# Antibody side chains against HypA

The target is hydrogenase maturation factor HypA from Bacteroidota: MHELSIAHSVLSIAERTFPADARGSISGVNIQVGELSSIETEALQFAFSAIRSGTVLERAELQIELIPGEAKCADCGCVFHMNSFGMACPECQGFLVNILRGKELKVLSLTVEE

The starting antibody Fv, numbered sequentially along each chain, is: VH: QVQLQQSGDDLVKPGASVKLSCKASGYTFTSYDIDWIKQRPGQGLEWIGRIDPEDGTTYYNEIFKGKATLTVDISSSTAYIQLSSLSSEDSAVYFCARNKKGYFALAYWGQGTSVTVSS VL: DIQMTQSPASLSASVGETVTITCRTSGDVSIFLAWYQQKQGKSPQLLVYNAKRLADGVPSRFSGSGSVTQYTLKISSLQPEDFGNYYCQHINLDSLTFGGGTKVEIK

Modelled complex:
């Protein structure tokens, strides 16, 4: 599962950033996920919850910033919201587009509490 | 022991394509990403892209979109980069490096493959 | 996209000196920053990851520090084998950027 692999990557990052005695001290994980990334955010939330017990992330909440898909038509230059691959330009009906945003996958920050 | 063995150096003509290989051994190939890095003679390091062998997901540096194509063959534990429409700007050493998911660093590198684009 | 500005582009130093290389980022990289050494004709070697953690086998005279948008590699008591090129690197799940490099030469 792609989402499960991402959740394990987030855990690995946290484990390498914080010492073992920091278990449960991370309160939040902030990530950025693009609408066109093929990542199901609810599945990612589920995968994160499934792997966090007994780890540095035990009490962490996963916060996902969804980045809207945005494309530019190569034929007419129209910039438009794209929510799925294969969507035609709304102005000229062309299919040749350049993706401007929506493929992001980044860990932005880890939040700690005292 | 982790090893990334890259294919031999190539001399190619302008306008041609070339496909370079990076054969992995000593670890579970599908558990780690492969990154590709370009270095022109006397110049710095330039990231080309990343491929996840598990599902084929790729990420590219924007400037290499349309130039570089990353693929894997899981059965041979080999990653590939194809460079198209070669010009003198593509003459460089190309490295593959293993990216441990979540490590956020490249600890294991191939030896590099030199591509020379001649007239 | 994160842009990386590495300084200086080159420096000359004598064995035994302490040198400092700086990497400034266009945005907060949250310590997802690494440093590499590359000797002529060789592959880069990892020195520091997560801004301040030494990779296995790296001498303790190397140290990384910094946060947010400014990161530093310090080489204390420079040795003959430390001459070469140094690169900072930002990395995330979908991306990777190298700094422009710093050449460290013997004075």
């Amino acid at each position: 599962m792609h989402e499960l692999s991402i959740a394990h990557s987030v855990l690995s990052i946290a484990e390498r950033t914080f010492p073992a005695d920091a278990r449960g001290s991370i309160s939040g994980v902030n990530i950025q996920v693009g609408e066109l990334s093929s990542i199901e955010t609810e599945a990612l939330q589920f995968a994160f919850s499934a792997i966090r017990s007994g780890t540095v992330l035990e009490r962490a909440e996963l916060q996902i910033e969804l980045i809207p898909g945005e494309a530019k038509c190569a034929d007419c230059g129209c910039v438009f919201h794209m929510n799925s691959f294969g969507m035609a330009c709304p102005e000229c009906q062309g299919f040749l587009v350049n993706i401007l945003r929506g493929k992001e996958l980044k860990v932005l920050s880890l939040t700690v509490e005292e | 022991q982790v090893q990334l063995q890259q294919s031999g150096d190539d001399l190619v003509k302008p306008g041609a394509s070339v496909k370079l290989s990076c054969k992995a051994s000593g670890y579970t190939f599908t558990s780690y990403d492969i990154d590709w890095i370009k270095q022109r003679p006397g110049q710095g390091l330039e990231w080309i892209g990343r491929i996840d062998p598990e599902d084929g997901t790729t990420y590219y540096n924007e400037i290499f979109k349309g130039k570089a194509t990353l693929t894997v063959d899981i059965s041979s534990s080999t990653a590939y980069i194809q460079l198209s429409s070669l010009s003198s700007e593509d003459s460089a050493v190309y490295f593959c490096a293993r990216n441990k998911k979540g490590y956020f660093a490249l600890a294991y590198w191939g030896q590099g493959t030199s591509v020379t684009v001649s007239s | 996209d994160i842009q990386m500005t590495q300084s200086p582009a080159s420096l000359s130093a004598s064995v035994g000196e302490t040198v400092t290389i700086t990497c400034r980022t266009s945005g907060d990289v949250s310590i997802f920053l690494a440093w590499y050494q590359q000797k002529q004709g060789k592959s880069p070697q990892l020195l520091v990851y997560n801004a301040k953690r030494l990779a296995d086998g790296v001498p303790s005279r190397f140290s990384g520090s910094g946060s947010v948008t400014q990161y530093t590699l310090k080489i204390s008591s420079l040795q003959p084998e430390d001459f070469g090129n140094y690169y900072c690197q930002h990395i995330n799940l979908d991306s990777l950027t190298f700094g422009g490099g710093t050449k460290v030469e013997i004075k």

Every structure and binding outcome here is a prediction, with no experimental measurement behind it.

## Mutant 1

Problem: With the starting design as the reference, what does light-chain I31L do?

Solution: Predicted binding is about the same, so the reference stays. In CDR-L1, isoleucine rests against target T17, while leucine also reaches L110. These similar hydrophobic side chains appear interchangeable here.

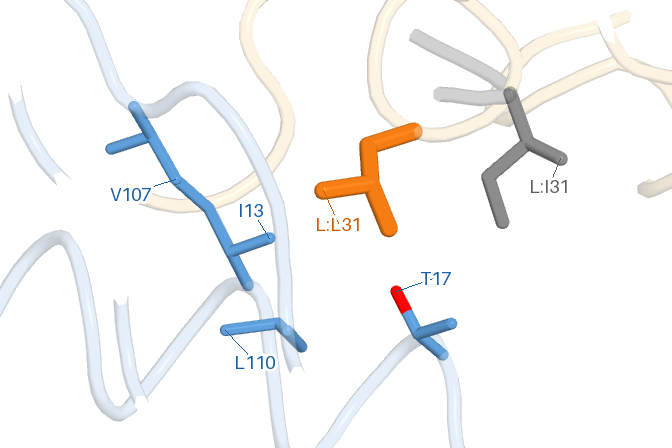
Light-chain I31L beside target T17 and L110, with the old side chain gray, the new one orange and target residues blue. Each close-up shows one of several predicted models, with close polar atoms joined by dashes; the description keeps to bonds found in a majority of the models.

## Mutant 2

Problem: How does light-chain L93Y fare?

Solution: It is far less likely to bind, by the model, and is dropped. The CDR-L3 leucine nestles against target strand residues L105 and V107, whereas the mutant cannot be placed reliably. Tyrosine may be too bulky for this hydrophobic patch.

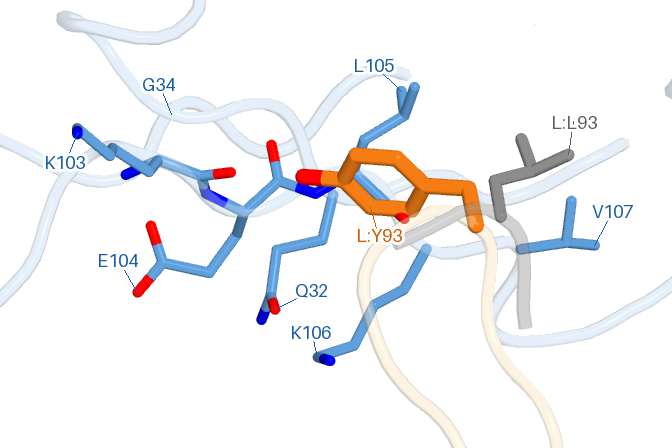
Light-chain L93Y overlaid on the reference pose, near target L105 and V107.

## Mutant 3

Problem: What follows from heavy-chain D55Y?

Solution: It is predicted to improve binding and becomes the reference. The CDR-H2 aspartate hydrogen-bonds to target histidine H2. Tyrosine lies against both M1 and H2 and hydrogen-bonds to their backbone, so broader coverage of the target's N-terminus may explain the gain.

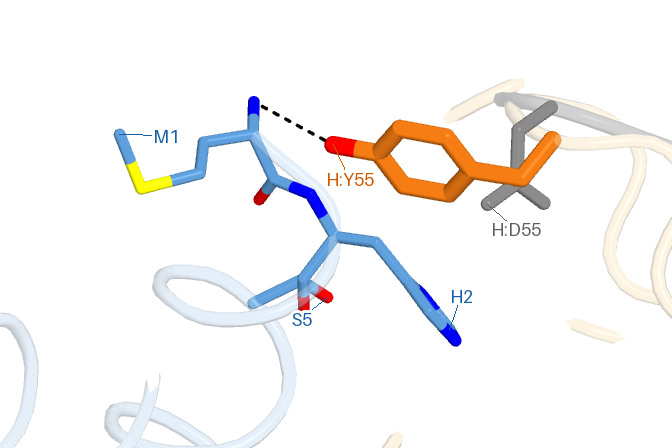
Heavy-chain D55Y with target M1, H2 and S5.

## Mutant 4

Problem: What is the effect of heavy-chain G102Q + light-chain L93R?

Solution: Predicted binding is much weaker, and neither replacement is kept. G102 in CDR-H3 skims target helix residues S9, S12, I13 and R16, while light-chain L93 meets target L105 and V107. No dependable pose emerges. Glutamine could crowd the helix, or arginine could push charge into a hydrophobic patch.

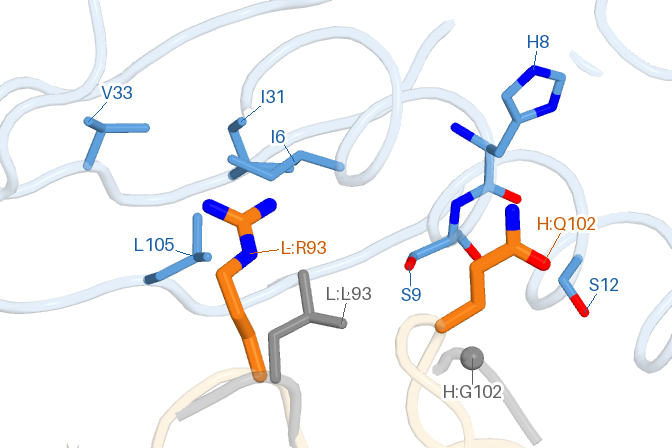
Heavy-chain G102Q + light-chain L93R superimposed on the reference pose, near target S9, S12 and L105.

## Mutant 5

Problem: How does heavy-chain F104L + light-chain D94Y compare?

Solution: The pair is predicted to impair binding severely and is discarded. F104 in CDR-H3 leans on target I13. D94 in CDR-L3 hydrogen-bonds to the target L105 backbone, lies against L105 and K106, and forms a salt bridge with K106. The mutant's placement is uncertain. Losing the negative charge is a plausible cause, though the replacements are not separated.

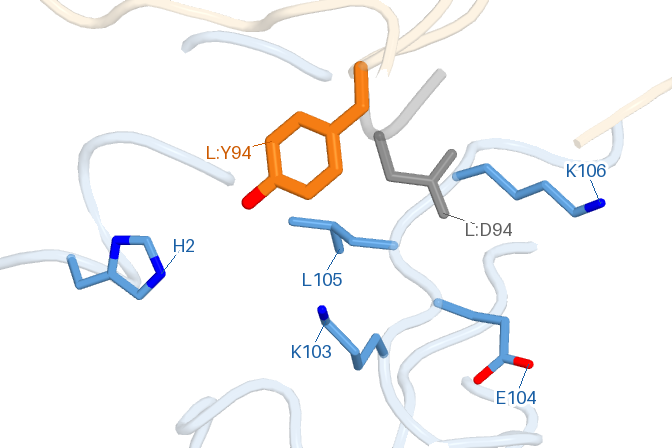
Light-chain D94Y near target L105 and K106.

## Mutant 6

Problem: What happens with light-chain N92T + D94I?

Solution: The model makes binding far less likely, so the reference stands. N92 in CDR-L3 contacts target K106 and hydrogen-bonds to the V107 backbone, complementing the antibody's D94. The mutant finds no convincing pose, perhaps because shorter threonine and uncharged isoleucine cannot reproduce this polar grip.

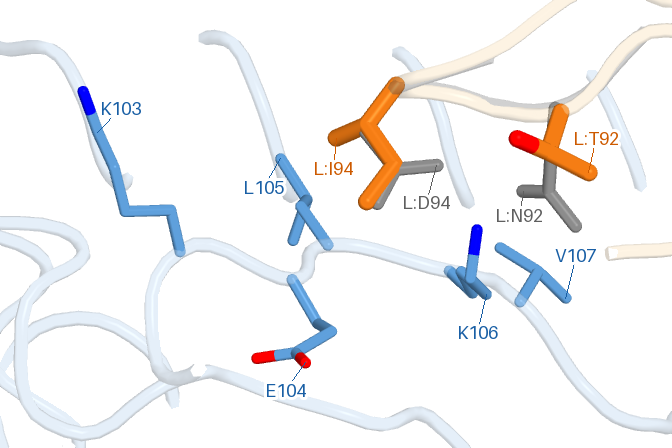
Light-chain N92T + D94I overlaid on the reference pose, beside target L105, K106 and V107.

## Mutant 7

Problem: What does heavy-chain Y55L + light-chain Y49D do?

Solution: Predicted binding hardly changes, and the reference is retained. Leucine keeps contact with target H2 but gives up M1 and the backbone hydrogen bonds. At framework position 49, aspartate turns tyrosine's packing against target R16 into a salt bridge.

Elsewhere, heavy-chain D52 and Y59 gain hydrogen bonds to target H2 and the K103 backbone, while light-chain R53 and S95 lose theirs to the target R16 backbone and K106. Gains and losses may cancel.

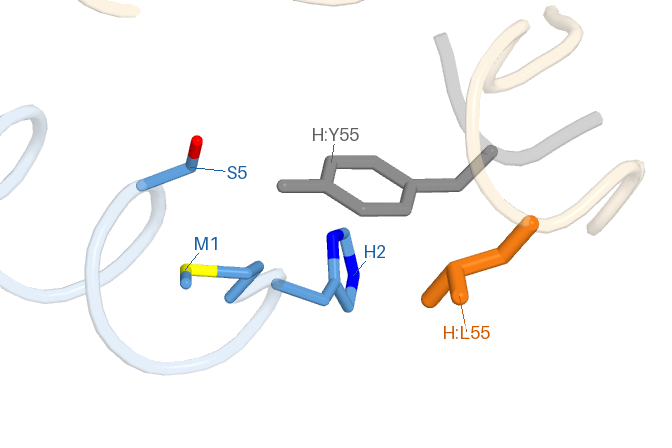
Heavy-chain Y55L with target M1 and H2.

## Mutant 8

Problem: How does light-chain D94F fare?

Solution: Predicted binding is far weaker, and the mutant is set aside with no reliable pose. Phenylalanine cannot replace aspartate's salt bridge to target K106. This isolated replacement suggests that position 94 also contributes to the setbacks in mutants 5 and 6.

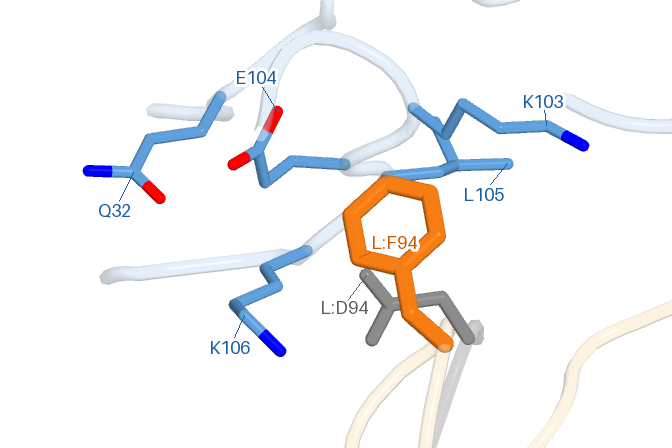
Light-chain D94F superimposed on the reference pose, near target L105 and K106.

## Mutant 9

Problem: What comes of heavy-chain Y55K?

Solution: It is less likely to bind, by the model, so tyrosine stays. The contacts with target M1 and H2 vanish, lysine finds no lasting partner, and the antibody sits differently. A flexible, positive side chain may be a poor match for the target's N-terminus.

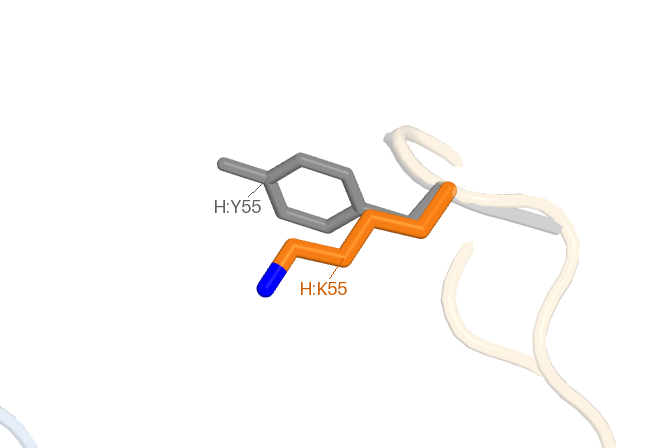
Heavy-chain Y55K with the reference overlaid on the mutant's pose, where no target residue is near enough to draw.

## Mutant 10

Problem: How does heavy-chain K101N + light-chain L93F compare?

Solution: A steep fall in predicted binding rules the pair out. K101 in CDR-H3 only brushes target S5, S9 and S12, and the mutant has no trustworthy pose. Suspicion falls on another bulky substitute for light-chain L93 beside target L105 and V107, although asparagine may contribute.

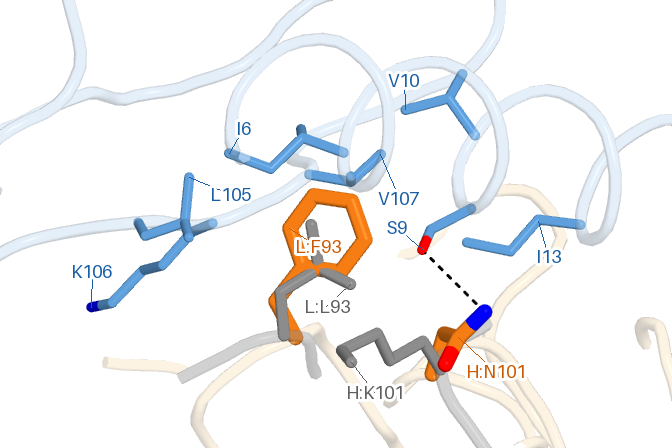
Heavy-chain K101N + light-chain L93F near target S9, L105 and V107.

## Mutant 11

Problem: What is the effect of light-chain N92Y?

Solution: It is predicted to impair binding sharply and is not kept. Asparagine's small amide suits the exposed backbone of target V107. With tyrosine the model cannot settle on a pose, possibly because the ring disrupts that close approach.

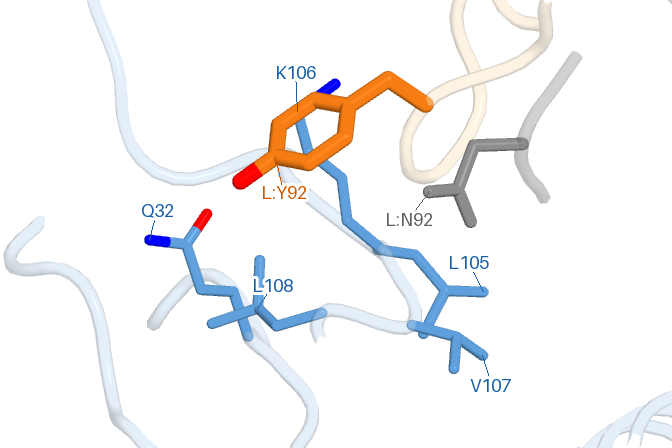
Light-chain N92Y overlaid on the reference pose, beside target K106 and V107.

## Mutant 12

Problem: What follows from heavy-chain K101R + F104S?

Solution: Predicted binding is stronger, making this the reference. Arginine hydrogen-bonds to target S5, which lysine merely grazes. Serine gives up phenylalanine's contact with target I13 and gains no consistent partner, while light-chain I31 now reaches target L110. Neither replacement can take sole credit, but a ring at 104 appears dispensable.

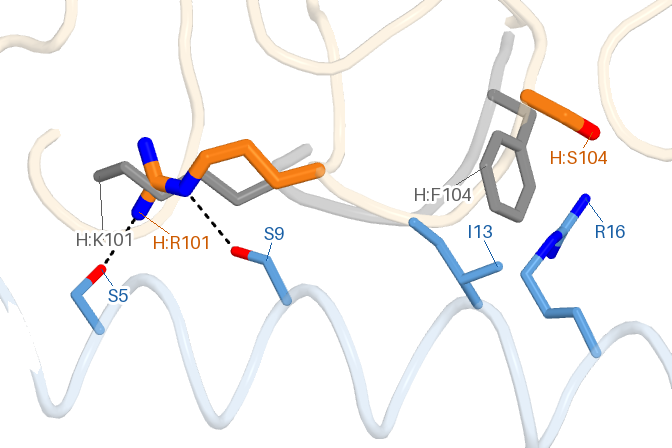
Heavy-chain K101R + F104S with target S5, S9, I13 and R16.

## Mutant 13

Problem: How does heavy-chain Y59Q + light-chain F32Y fare?

Solution: The model rates it much less likely to bind, and the reference holds. Y59 in CDR-H2 lightly contacts target K103 and L105, while F32 in CDR-L1 sits against target I13 and V107. The mutant's pose is unresolved. An added hydroxyl may suit that hydrophobic spot poorly, but glutamine could share the blame.

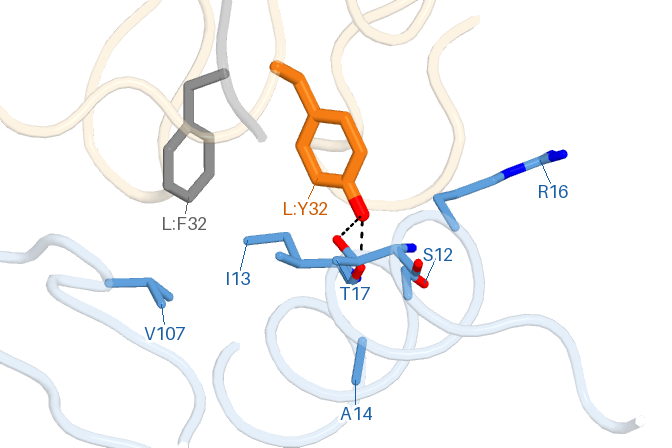
Light-chain F32Y near target I13, T17 and V107.

## Mutant 14

Problem: What happens with heavy-chain Y55F + S104Y?

Solution: Predicted binding is weaker, so both are dropped. Phenylalanine lies against target M1 and H2 but lacks tyrosine's hydrogen bond to the H2 backbone. Tyrosine at 104 restores contact with target I13. The extra packing brings no net benefit, and which replacement costs more is unclear.

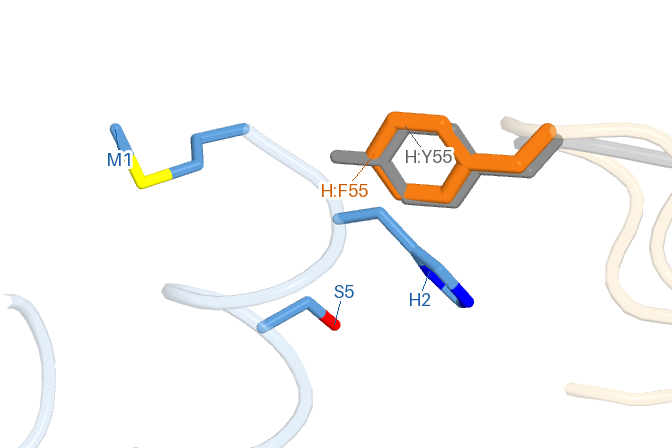
Heavy-chain Y55F with target M1 and H2.

## Mutant 15

Problem: What does heavy-chain Y103E + S104Q do?

Solution: This mutant is more likely to bind, by the model, and becomes the reference. Glutamate keeps tyrosine's packing against target R16, though the hydrogen bond from the CDR-H3 backbone disappears. Glutamine, longer than serine, brushes target I13, R16 and T17. Negative charge near the arginine might help, but no salt bridge appears, and the contacts do not clearly explain the gain.

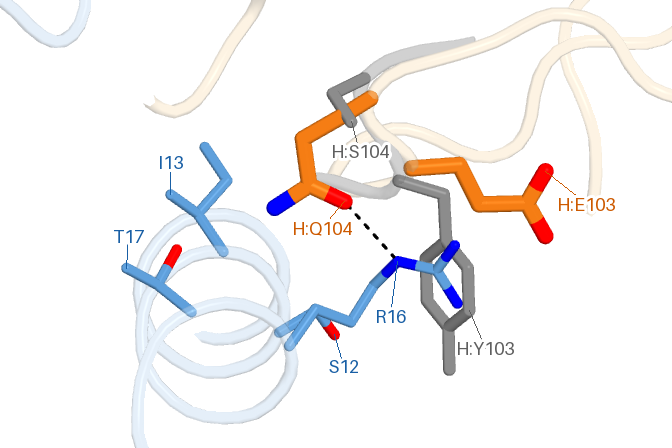
Heavy-chain Y103E + S104Q beside target I13, R16 and T17.

## Mutant 16

Problem: How does heavy-chain G102W + Q104D compare?

Solution: Predicted binding is far weaker, leaving the reference in place. Aspartate trades glutamine's light contacts for a salt bridge with target R16. Tryptophan only grazes target S9 and I13, losing glycine's slight contact with S12 and R16. Its bulk may hold the loop off the helix, although the replacements are not tested separately.

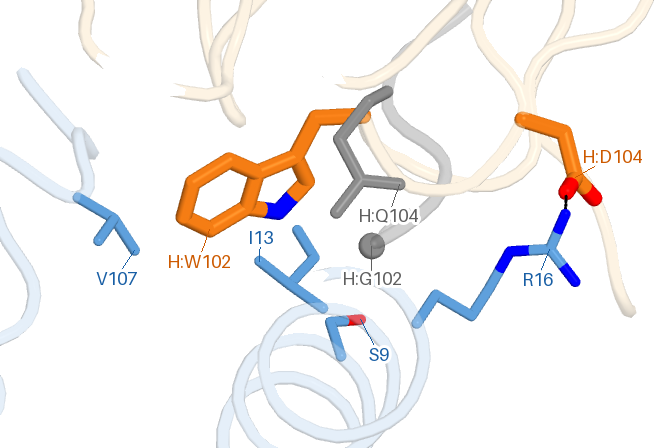
Heavy-chain G102W + Q104D near target S9, I13 and R16, with the reference overlaid on the mutant's pose.

## Mutant 17

Problem: What comes of light-chain F32L + N92D?

Solution: The pair is predicted to impair binding greatly and is discarded, with no credible pose. Leucine may fill the space by target I13 and V107 less well than phenylalanine. Aspartate lacks asparagine's hydrogen-bond donor, which may matter at the V107 backbone.

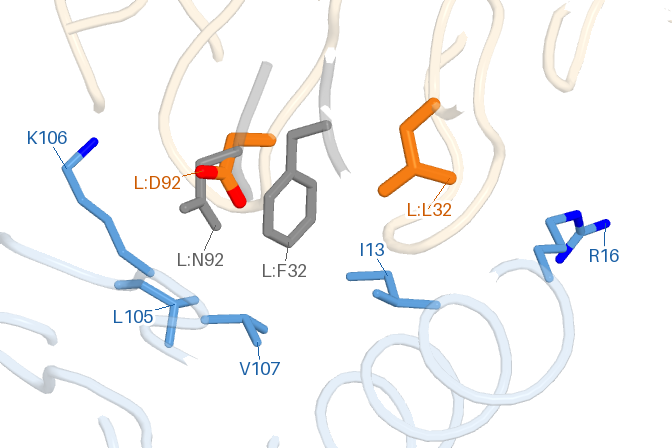
Light-chain F32L + N92D with target I13, K106 and V107.

## What HypA wants from a binder

The best design is mutant 15, carrying heavy-chain D55Y + K101R + Y103E + F104Q relative to the start. Its predicted binding is far stronger, and its interface is modelled with confidence: VH: QVQLQQSGDDLVKPGASVKLSCKASGYTFTSYDIDWIKQRPGQGLEWIGRIDPEYGTTYYNEIFKGKATLTVDISSSTAYIQLSSLSSEDSAVYFCARNKRGEQALAYWGQGTSVTVSS VL: DIQMTQSPASLSASVGETVTITCRTSGDVSIFLAWYQQKQGKSPQLLVYNAKRLADGVPSRFSGSGSVTQYTLKISSLQPEDFGNYYCQHINLDSLTFGGGTKVEIK

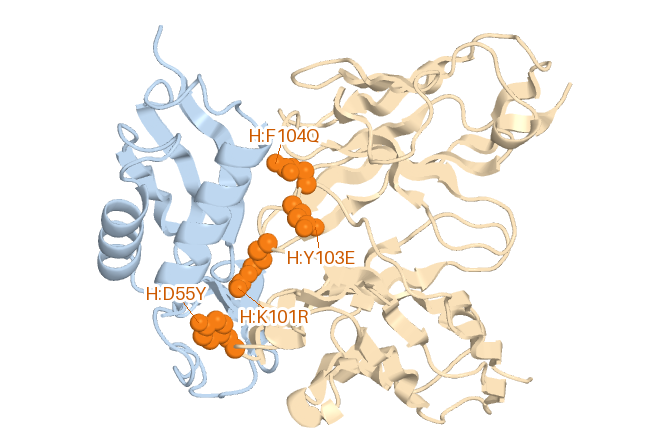
The whole final complex, with HypA pale blue, the antibody pale orange and side chains that differ from the start as orange spheres.

The predictions favor preserving the light-chain grip on target residues 105–107: a small amide at 92 for the V107 backbone, leucine at 93 against L105 and V107, and aspartate at 94, supported by S95, for K106. They also favor light-chain F32 against target I13 and V107, and isoleucine or leucine at 31 by T17 and L110. Light-chain N50 and R53 supply hydrogen bonds to the target backbone around R16 and T17, but are never varied.

On the heavy chain, the predictions favor tyrosine at 55 against target H2 and glycine at 102 beside the helix. R101, E103 and Q104 are favored in combination, with E103 against target R16, though their individual contributions are unknown.

The predictions argue against aromatic rings at light-chain 92–94, removing the charge at light-chain 94, lysine at heavy-chain 55 and, less certainly, bulk at heavy-chain 102. A new salt bridge to target R16 does not in itself ensure stronger predicted binding.